# Nanobody design against a sigma24-like RNA polymerase subunit

The target is the DNA-directed RNA polymerase specialized sigma subunit, sigma24-like, from Actinomycetes.

Target sequence (possibly one domain of the protein): MRDEAGFTDFVHDRSTALLRTAVLLVGGDRGHAEDLLQGVLERMYVRWARIEGPPEAYARRALAHAAVNRWRSRRRRPPEQPLRDPDPGGAAPGDGAATVDLRDALVRALLTLPPRQRAVLVLRYLDDLPEDEVARALGCSVGTVKSQASRGLSRLRDRSAHLEISTGGTR

Starting nanobody (numbered sequentially, not by an antibody scheme): QVQLVETGGGLVQPGGSLRLSCTASGFTPRYRMVTWYRQAPGKQRELVAVITNKDGYTNYTDSVRGRFTISRDNTKNMVYLQMNSLKPEDTAVYYCNVLLYFSWGQGTQVTVSS

Modelled complex:
């Protein structure tokens, strides 16, 4: 049932994984990732009763879409901070559990990729989204998803001999 | 470290009013979705009211709709729950919570007794 308790449980259970996706999508900046995720979750709250299908898949698609909009906006408006309160000191989702360990070799390798290649690899292989959903979220063709995945995997292979490129190998 | 503090509770007669306040150290609530919950003795904690950050969208559980109003004051960095026409069934400890944070404060007791 799509009720308020259901939304609260969803955020509690999935926010750490969603934040990991957000951090990788925005290029490692945790503050921007938290803002992105909060925006997605607020919109999901408003629409909660109307979300069809698994809410986590909806959230990941919404994160991808928001990240594309952010990439476009960066070209037109530099990072400007209208109000800079201190970050909530470690009270972010999954406090005490590392949400994204930037020392992780796979994470570091992913962050070296061009943004679209990184987004394709993250959504396809870390988040298990189908190619057609990734294409819709990123605003490109399935063919582009396949080519960006191939290029991204090739770059990862070239950068690390010990890096395993598989969603099953990084769990 | 984020700490949530709820104030404004007390003892009131049926039909009375109270205004609860939510403050948080370490950030300004006006940039986060804020939710009020309540927990009556022997019952599960339940959602009461929500206010979102971006559009200021508000929502309420059915039993308080029309009687309670959630709001924020950006000049004071405060979130409020105005409770009017209080009934004995509103007796509970009230908590505020901020989206993406999973710590509970001590809450503030509201008691409505005839």
């Amino acid at each position: 049932m799509r009720d308020e308790a259901g939304f609260t449980d969803f955020v509690h259970d999935r926010s750490t994984a969603l934040l990991r996706t957000a951090v990788l999508l925005v290029g490692g900046d945790r503050g921007h990732a938290e803002d992105l995720l909060q925006g997605v979750l607020e919109r999901m709250y408003v629409r909660w009763a109307r979300i069809e299908g698994p809410p986590e898949a909806y959230a990941r698609r919404a994160l991808a879409h928001a990240a594309v909009n952010r990439w476009r906006s960066r070209r037109r408006r530099p990072p400007e901070q209208p109000l800079r309160d201190p970050d909530p000191g470690g009270a972010a989702p999954g406090d005490g559990a590392a949400t994204v360990d930037l020392r992780d070799a796979l994470v570091r390798a992913l962050l070296t990729l061009p943004p679209r290649q990184r987004a394709v690899l993250v959504l396809r292989y870390l988040d298990d989204l189908p190619e057609d959903e990734v294409a819709r979220a990123l605003g490109c063709s399935v063919g582009t998803v396949k080519s960006q995945a191939s290029r991204g995997l090739s770059r990862l292979r070239d950068r690390s001999a010990h890096l395993e490129i598989s969603t099953g190998g990084t769990r | 470290q984020v700490q949530l503090v709820e104030t404004g509770g007390g003892l009131v007669q049926p039909g009375g009013s109270l205004r609860l306040s939510c403050t948080a150290s370490g950030f300004t609530p006006r940039y986060r979705m804020v939710t009020w919950y309540r927990q009556a003795p022997g019952k599960q904690r339940e959602l009461v009211a929500v206010i979102t950050n971006k559009d200021g969208y508000t929502n309420y559980t059915d039993s308080v709709r029309g009687r309670f109003t959630i709001s924020r004051d950006n000049t004071k960095n405060m979130v409020y729950l105005q409770m009017n026409s209080l009934k004995p069934e509103d007796t509970a400890v009230y908590y505020c919570n901020v989206l993406l944070y999973f710590s509970w404060g001590q809450g503030t007791q509201v008691t409505v007794s005839s």

All structures and outcomes here come from a structural model and, however plausible, remain untested predictions.

## 1. R32->K

The CDR1 substitution R32->K ranks far worse than the starting design. The binder's R32 packs against target Q38, whereas the lysine mutant cannot be placed on the target with confidence. Both side chains are positive, so charge alone seems insufficient. Arginine's flat guanidinium group probably offers a packing surface and a hydrogen-bonding geometry that lysine cannot reproduce. The starting design remains the parent sequence.

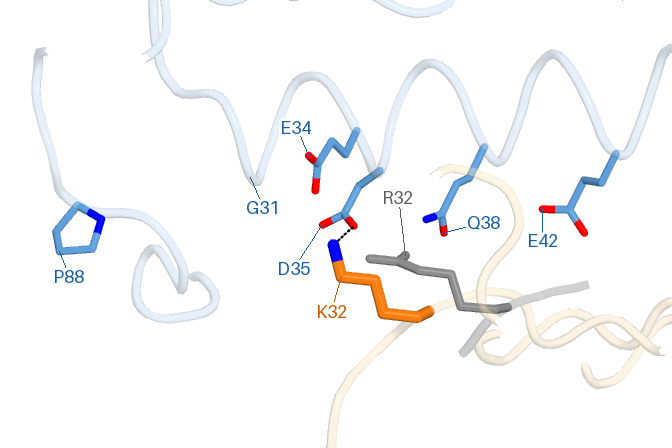
R32->K near target D35, Q38 and E42, with the old side chain in gray, the new one in orange and target residues in blue. Here and below, any dashes link polar atoms that lie close in one sampled model; a bond that most other predictions lack is treated as absent in the text.

## 2. L99->G

With L99->G in CDR3, predicted binding is reduced. The leucine rests against target Q38, and without it the model finds no reliable arrangement of the complex. Glycine removes the nonpolar side chain and frees the backbone, and either effect could unsettle the loop. L99 stays.

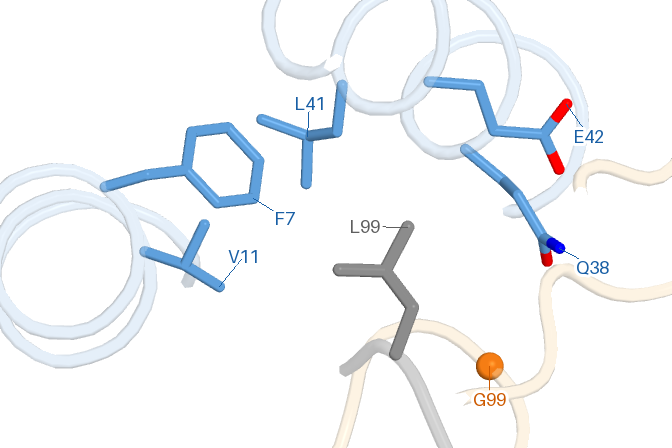
L99->G among target F7, V11, Q38 and L41.

## 3. L100->T

Next along CDR3, L100->T ranks worse. The binder's leucine lies against L37 and Q38 on a target helix, while the threonine mutant has no dependable binding mode. Threonine is shorter and brings a hydroxyl group toward a partly hydrophobic surface, which may make it a poor partner for target L37. The parent sequence is retained.

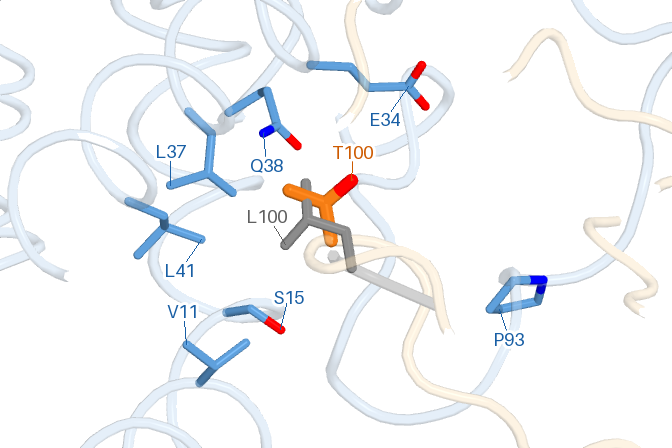
L100->T beside target E34, L37, Q38 and L41.

## 4. F102->V

Predicted binding is reduced by F102->V, also in CDR3. The phenylalanine ring covers target V11 and H12, and the placement of the binder becomes uncertain once it is gone. Valine is still hydrophobic, which suggests that this site needs the reach or broad face of a ring as well. F102 is kept.

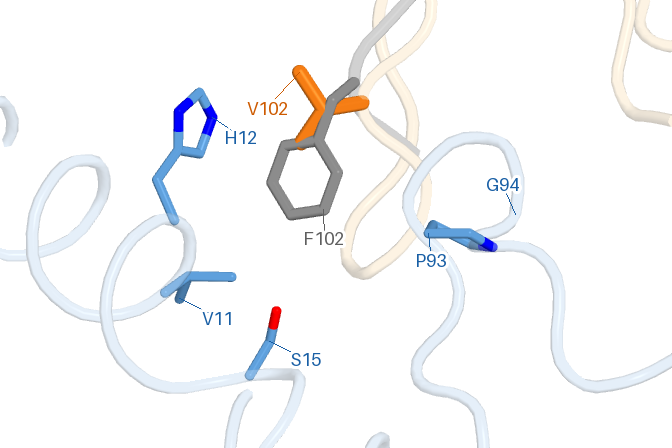
F102->V next to target V11, H12 and S15.

## 5. F27->G

F27->G, in CDR1, leaves predicted binding essentially unchanged. The phenylalanine only grazes target P86, and the glycine makes no consistent contact, although the binder shifts on the target. In this arrangement the ring apparently contributes little. With no clear gain, the substitution is not carried forward.

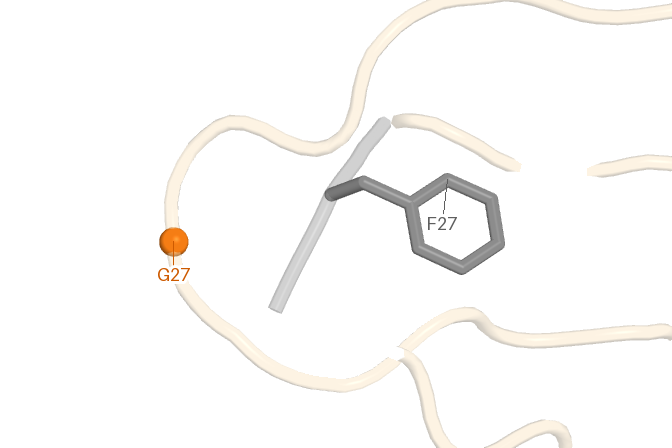
F27->G, with the old binder laid onto the new pose and no target residue close enough to be drawn.

## 6. Y31->M

The CDR1 mutant Y31->M ranks better. The binder's Y31 forms a backbone hydrogen bond to target Q38, whereas M31 only brushes that residue. The gains appear in its neighbors as the binder repositions. Binder R30 forms a salt bridge with target D35 and a backbone hydrogen bond to Q38, and binder R32 hydrogen-bonds to the backbone of D35.

The benefit therefore looks indirect: exchanging a rigid ring for a flexible chain may let the flanking arginines settle against the target helix. This mutant becomes the parent sequence.

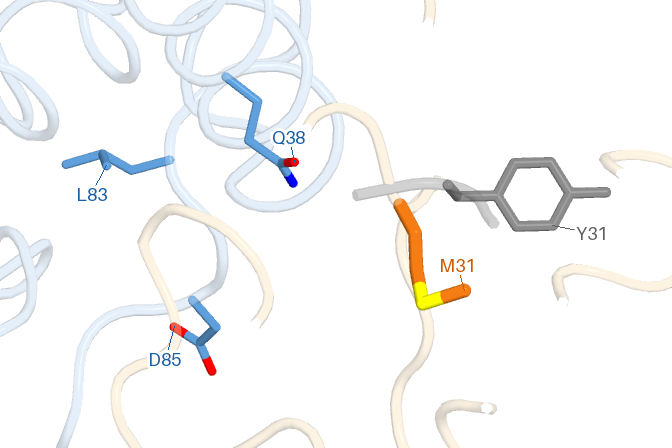
Y31->M with target Q38, L83 and D85.

## 7. N53->S

In CDR2, N53->S improves predicted binding. The asparagine engages target E42 through a backbone hydrogen bond. Serine preserves that bond and adds another from its side chain, and binder L99 now packs against E42 too. A hydroxyl held close to the main chain seems well placed to share a carboxylate with the backbone. S53 joins M31 in the parent sequence.

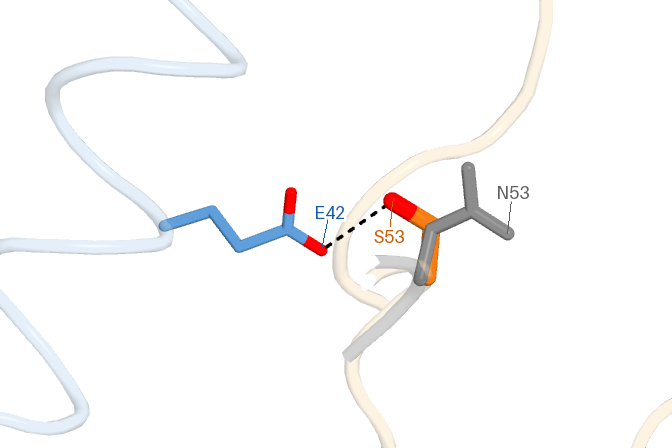
N53->S beside target E42.

## 8. L99->P

The mutant L99->P ranks about level with the parent sequence. By this point the binder's L99 packs against target F7, V11, L41 and E42. Proline keeps F7 and V11 but gives up L41 and E42.

Given the earlier glycine result, a compact nonpolar side chain on F7 and V11 may be enough, with proline's rigidity perhaps offsetting its shorter reach. The parent sequence keeps leucine.

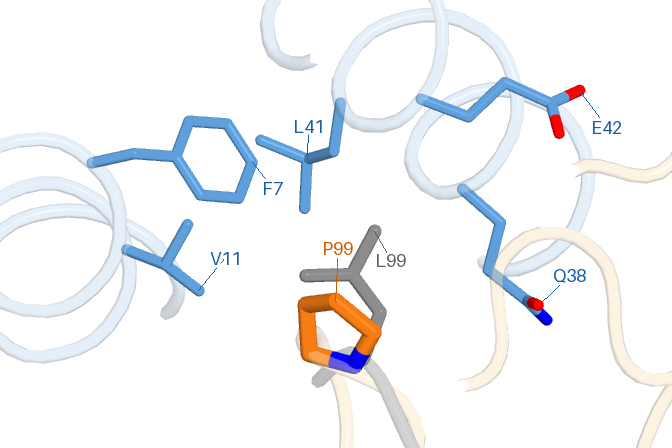
L99->P near target F7, V11, L41 and E42.

## 9. L100->P

L100->P ranks far worse. The leucine spans target E34, L37, Q38 and L41. Proline retains only L37 of these, while touching target S15 and forming a backbone hydrogen bond to it. The binder moves, so that its framework residue Y37 packs on target T8 and its L99 loses target E42.

In this sequence, the new contacts apparently do not make up for the packing lost along the helix. The substitution is set aside.

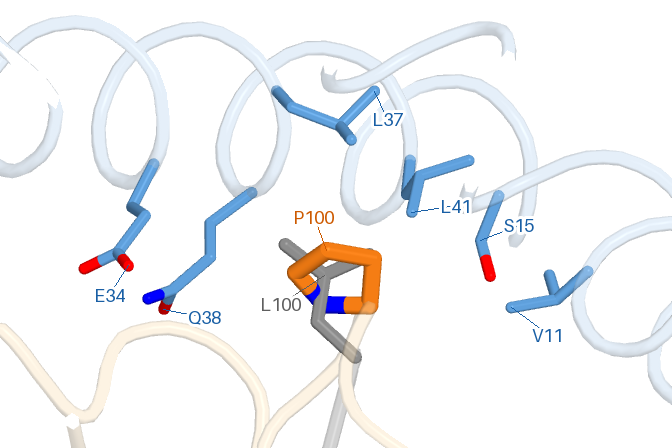
L100->P among target S15, E34, L37, Q38 and L41.

## 10. L99->R

Predicted binding is sharply reduced with L99->R. The leucine's contacts with target F7, V11, L41 and E42 give way to a complex with no well-defined pose. Although E42 could in principle pair with arginine, the rest of this patch is hydrophobic, and burying a long, charged side chain there is probably costly. Together, the glycine, proline and arginine mutants point to a nonpolar residue of moderate size. L99 remains.

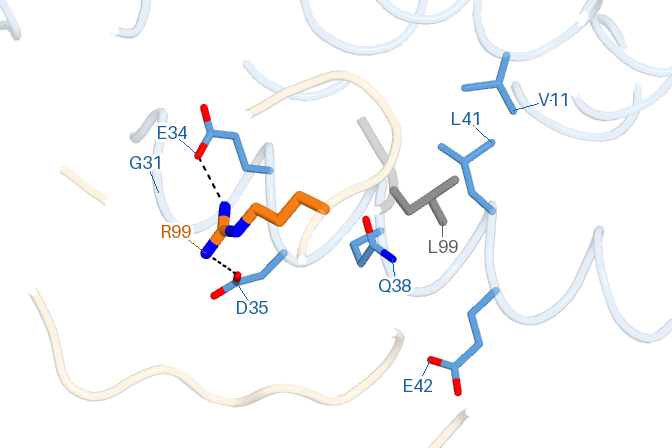
L99->R near target V11, Q38, L41 and E42.

## 11. P29->N/K54->Y/L100->P

The combination P29->N/K54->Y/L100->P, which touches every CDR, ranks better. In CDR1, P29 simply packs on target G31. N29 uses its amide to hydrogen-bond with the G31 backbone and with E34, and it also lies against D35. In CDR2, K54 sits close to the like charge of target R43. Y54 removes that pairing and lays a ring against target E42 and V46.

In CDR3, P100 again trades the leucine's packing on target Q38 and L41 for a backbone hydrogen bond to S15, but this time it holds E34 as well as L37. Elsewhere, binder F27 now packs on target E34 and Q38, and binder T52 on target Y45. Binder R32 loses its hydrogen bond to the D35 backbone and a salt bridge with E42.

No single substitution can be credited. Since L100->P alone ranks far worse, its effect seems to depend on its companions, which may either accommodate the proline or outweigh its cost. All three enter the parent sequence.

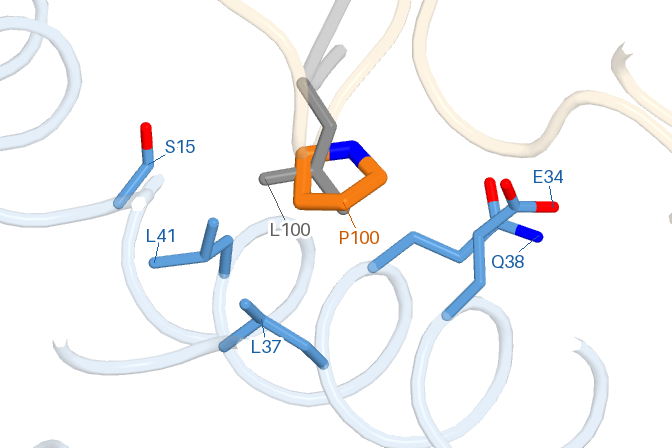
The L100->P substitution of this mutant, with target S15, E34, L37, Q38 and L41.

## 12. Y101->R

The CDR3 substitution Y101->R ranks worse. The tyrosine both hydrogen-bonds to target E34 and packs against it. Arginine replaces these contacts with a salt bridge, while binder N29 loses its own hydrogen bond to E34 and binder L99 loses its packing on target Q38.

A complementary charge thus brings no net gain here, possibly because it draws E34 away from a network of neutral partners. Y101 is retained.

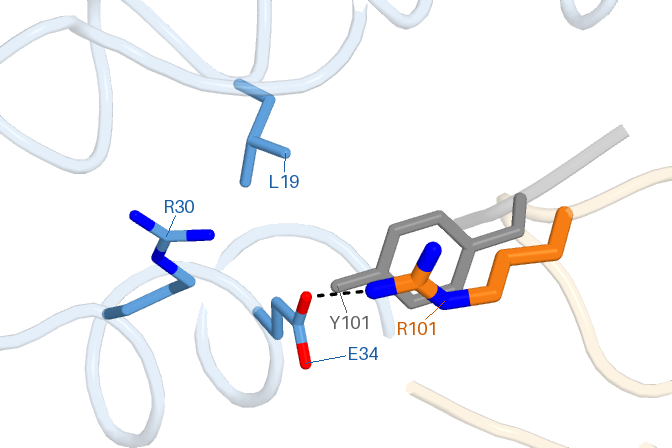
Y101->R beside target L19, R30 and E34.

## 13. M33->Y/Y54->W/N59->Y

With M33->Y/Y54->W/N59->Y, predicted binding is greatly reduced. In the parent sequence, M33 of CDR1 fits against target F7, E42 and Y45. In CDR2, Y54 covers target E42 and V46, and N59 lightly touches target E4 and Y45. The mutant cannot be positioned reliably.

Each substitution adds bulk, so crowding is plausible, especially where a stiff ring replaces the adaptable methionine. The responsible change cannot be singled out, and none is kept.

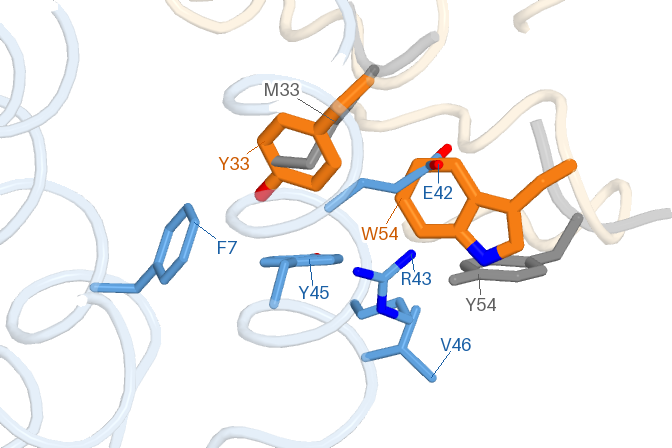
M33->Y and Y54->W near target F7, E42, Y45 and V46, with the mutant laid onto the earlier design's pose.

## 14. R32->K/M33->N/Y54->Q

R32->K/M33->N/Y54->Q ranks far worse. The binder's R32 forms a salt bridge with target D35 and a backbone hydrogen bond to Q38, and it packs along Q38, G39 and E42. Binder M33 and Y54 supply packing around target F7, E42, Y45 and V46. After the substitutions, no convincing pose emerges.

Replacing methionine and tyrosine with polar amides probably weakens that packing. However, R32->K alone is already very damaging in the starting design and could account for the result. The parent sequence stands.

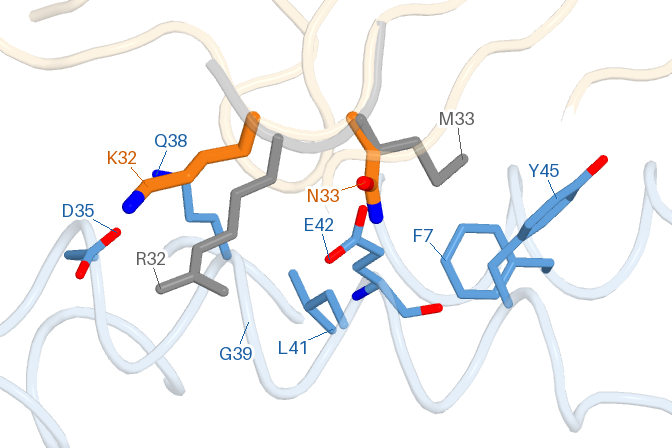
R32->K and M33->N near target F7, D35, Q38, E42 and Y45, with the mutant laid onto the earlier design's pose.

## 15. D55->E

Predicted binding is about unchanged by D55->E in CDR2. The aspartate has no lasting contact with the target, and the longer glutamate just reaches target V46. Binder R32 regains its salt bridge with target E42, while binder L99 and P100 lose their packing on target Q38 and E34, respectively. These changes may roughly cancel, and D55 stays.

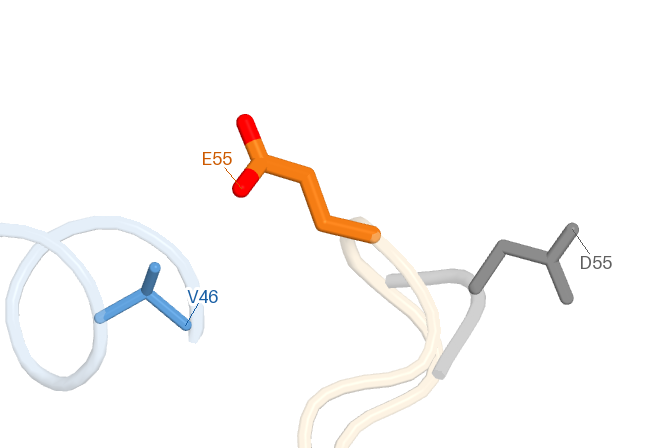
D55->E near target V46, with the old binder laid onto the new pose.

## The best design and what the target favors

The best design is mutant 11, which carries P29->N/Y31->M/N53->S/K54->Y/L100->P. It ranks far better than the starting nanobody, and its interface is predicted with moderate confidence.

Final sequence: QVQLVETGGGLVQPGGSLRLSCTASGFTNRMRMVTWYRQAPGKQRELVAVITSYDGYTNYTDSVRGRFTISRDNTKNMVYLQMNSLKPEDTAVYYCNVLPYFSWGQGTQVTVSS

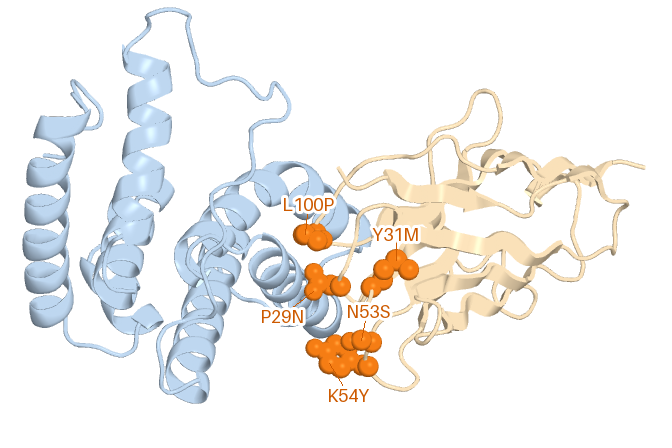
The final complex, with the target in pale blue, the binder in pale orange and side chains that differ from the start as orange spheres.

The predictions favor a binder that follows the target's helical surface from E34 to V46 and also covers F7, V11 and H12. Around acidic target E34, D35 and E42, they favor well-placed hydrogen-bond donors: arginine at binder position 32, tyrosine at 101 and serine at 53. Methionine at 31 seems to help by letting the neighboring arginines engage.

For packing, the predictions favor a medium-sized nonpolar residue at binder position 99 and an aromatic ring at 102, both against target V11. Binder M33, V50, T52 and Y57 surround target Y45, although none is tested alone. Binder N29, Y54 and P100 are supported only as a set, and leucine is preferred at 100 without the other two.

The changes to avoid, according to the predictions, are lysine at binder position 32, glycine or arginine at 99, threonine or an unaccompanied proline at 100, arginine at 101 and valine at 102. Enlarging positions 33, 54 and 59 together is also disfavored. Although the site is rich in acidic residues, packing and hydrogen-bond geometry appear to matter more than added positive charge.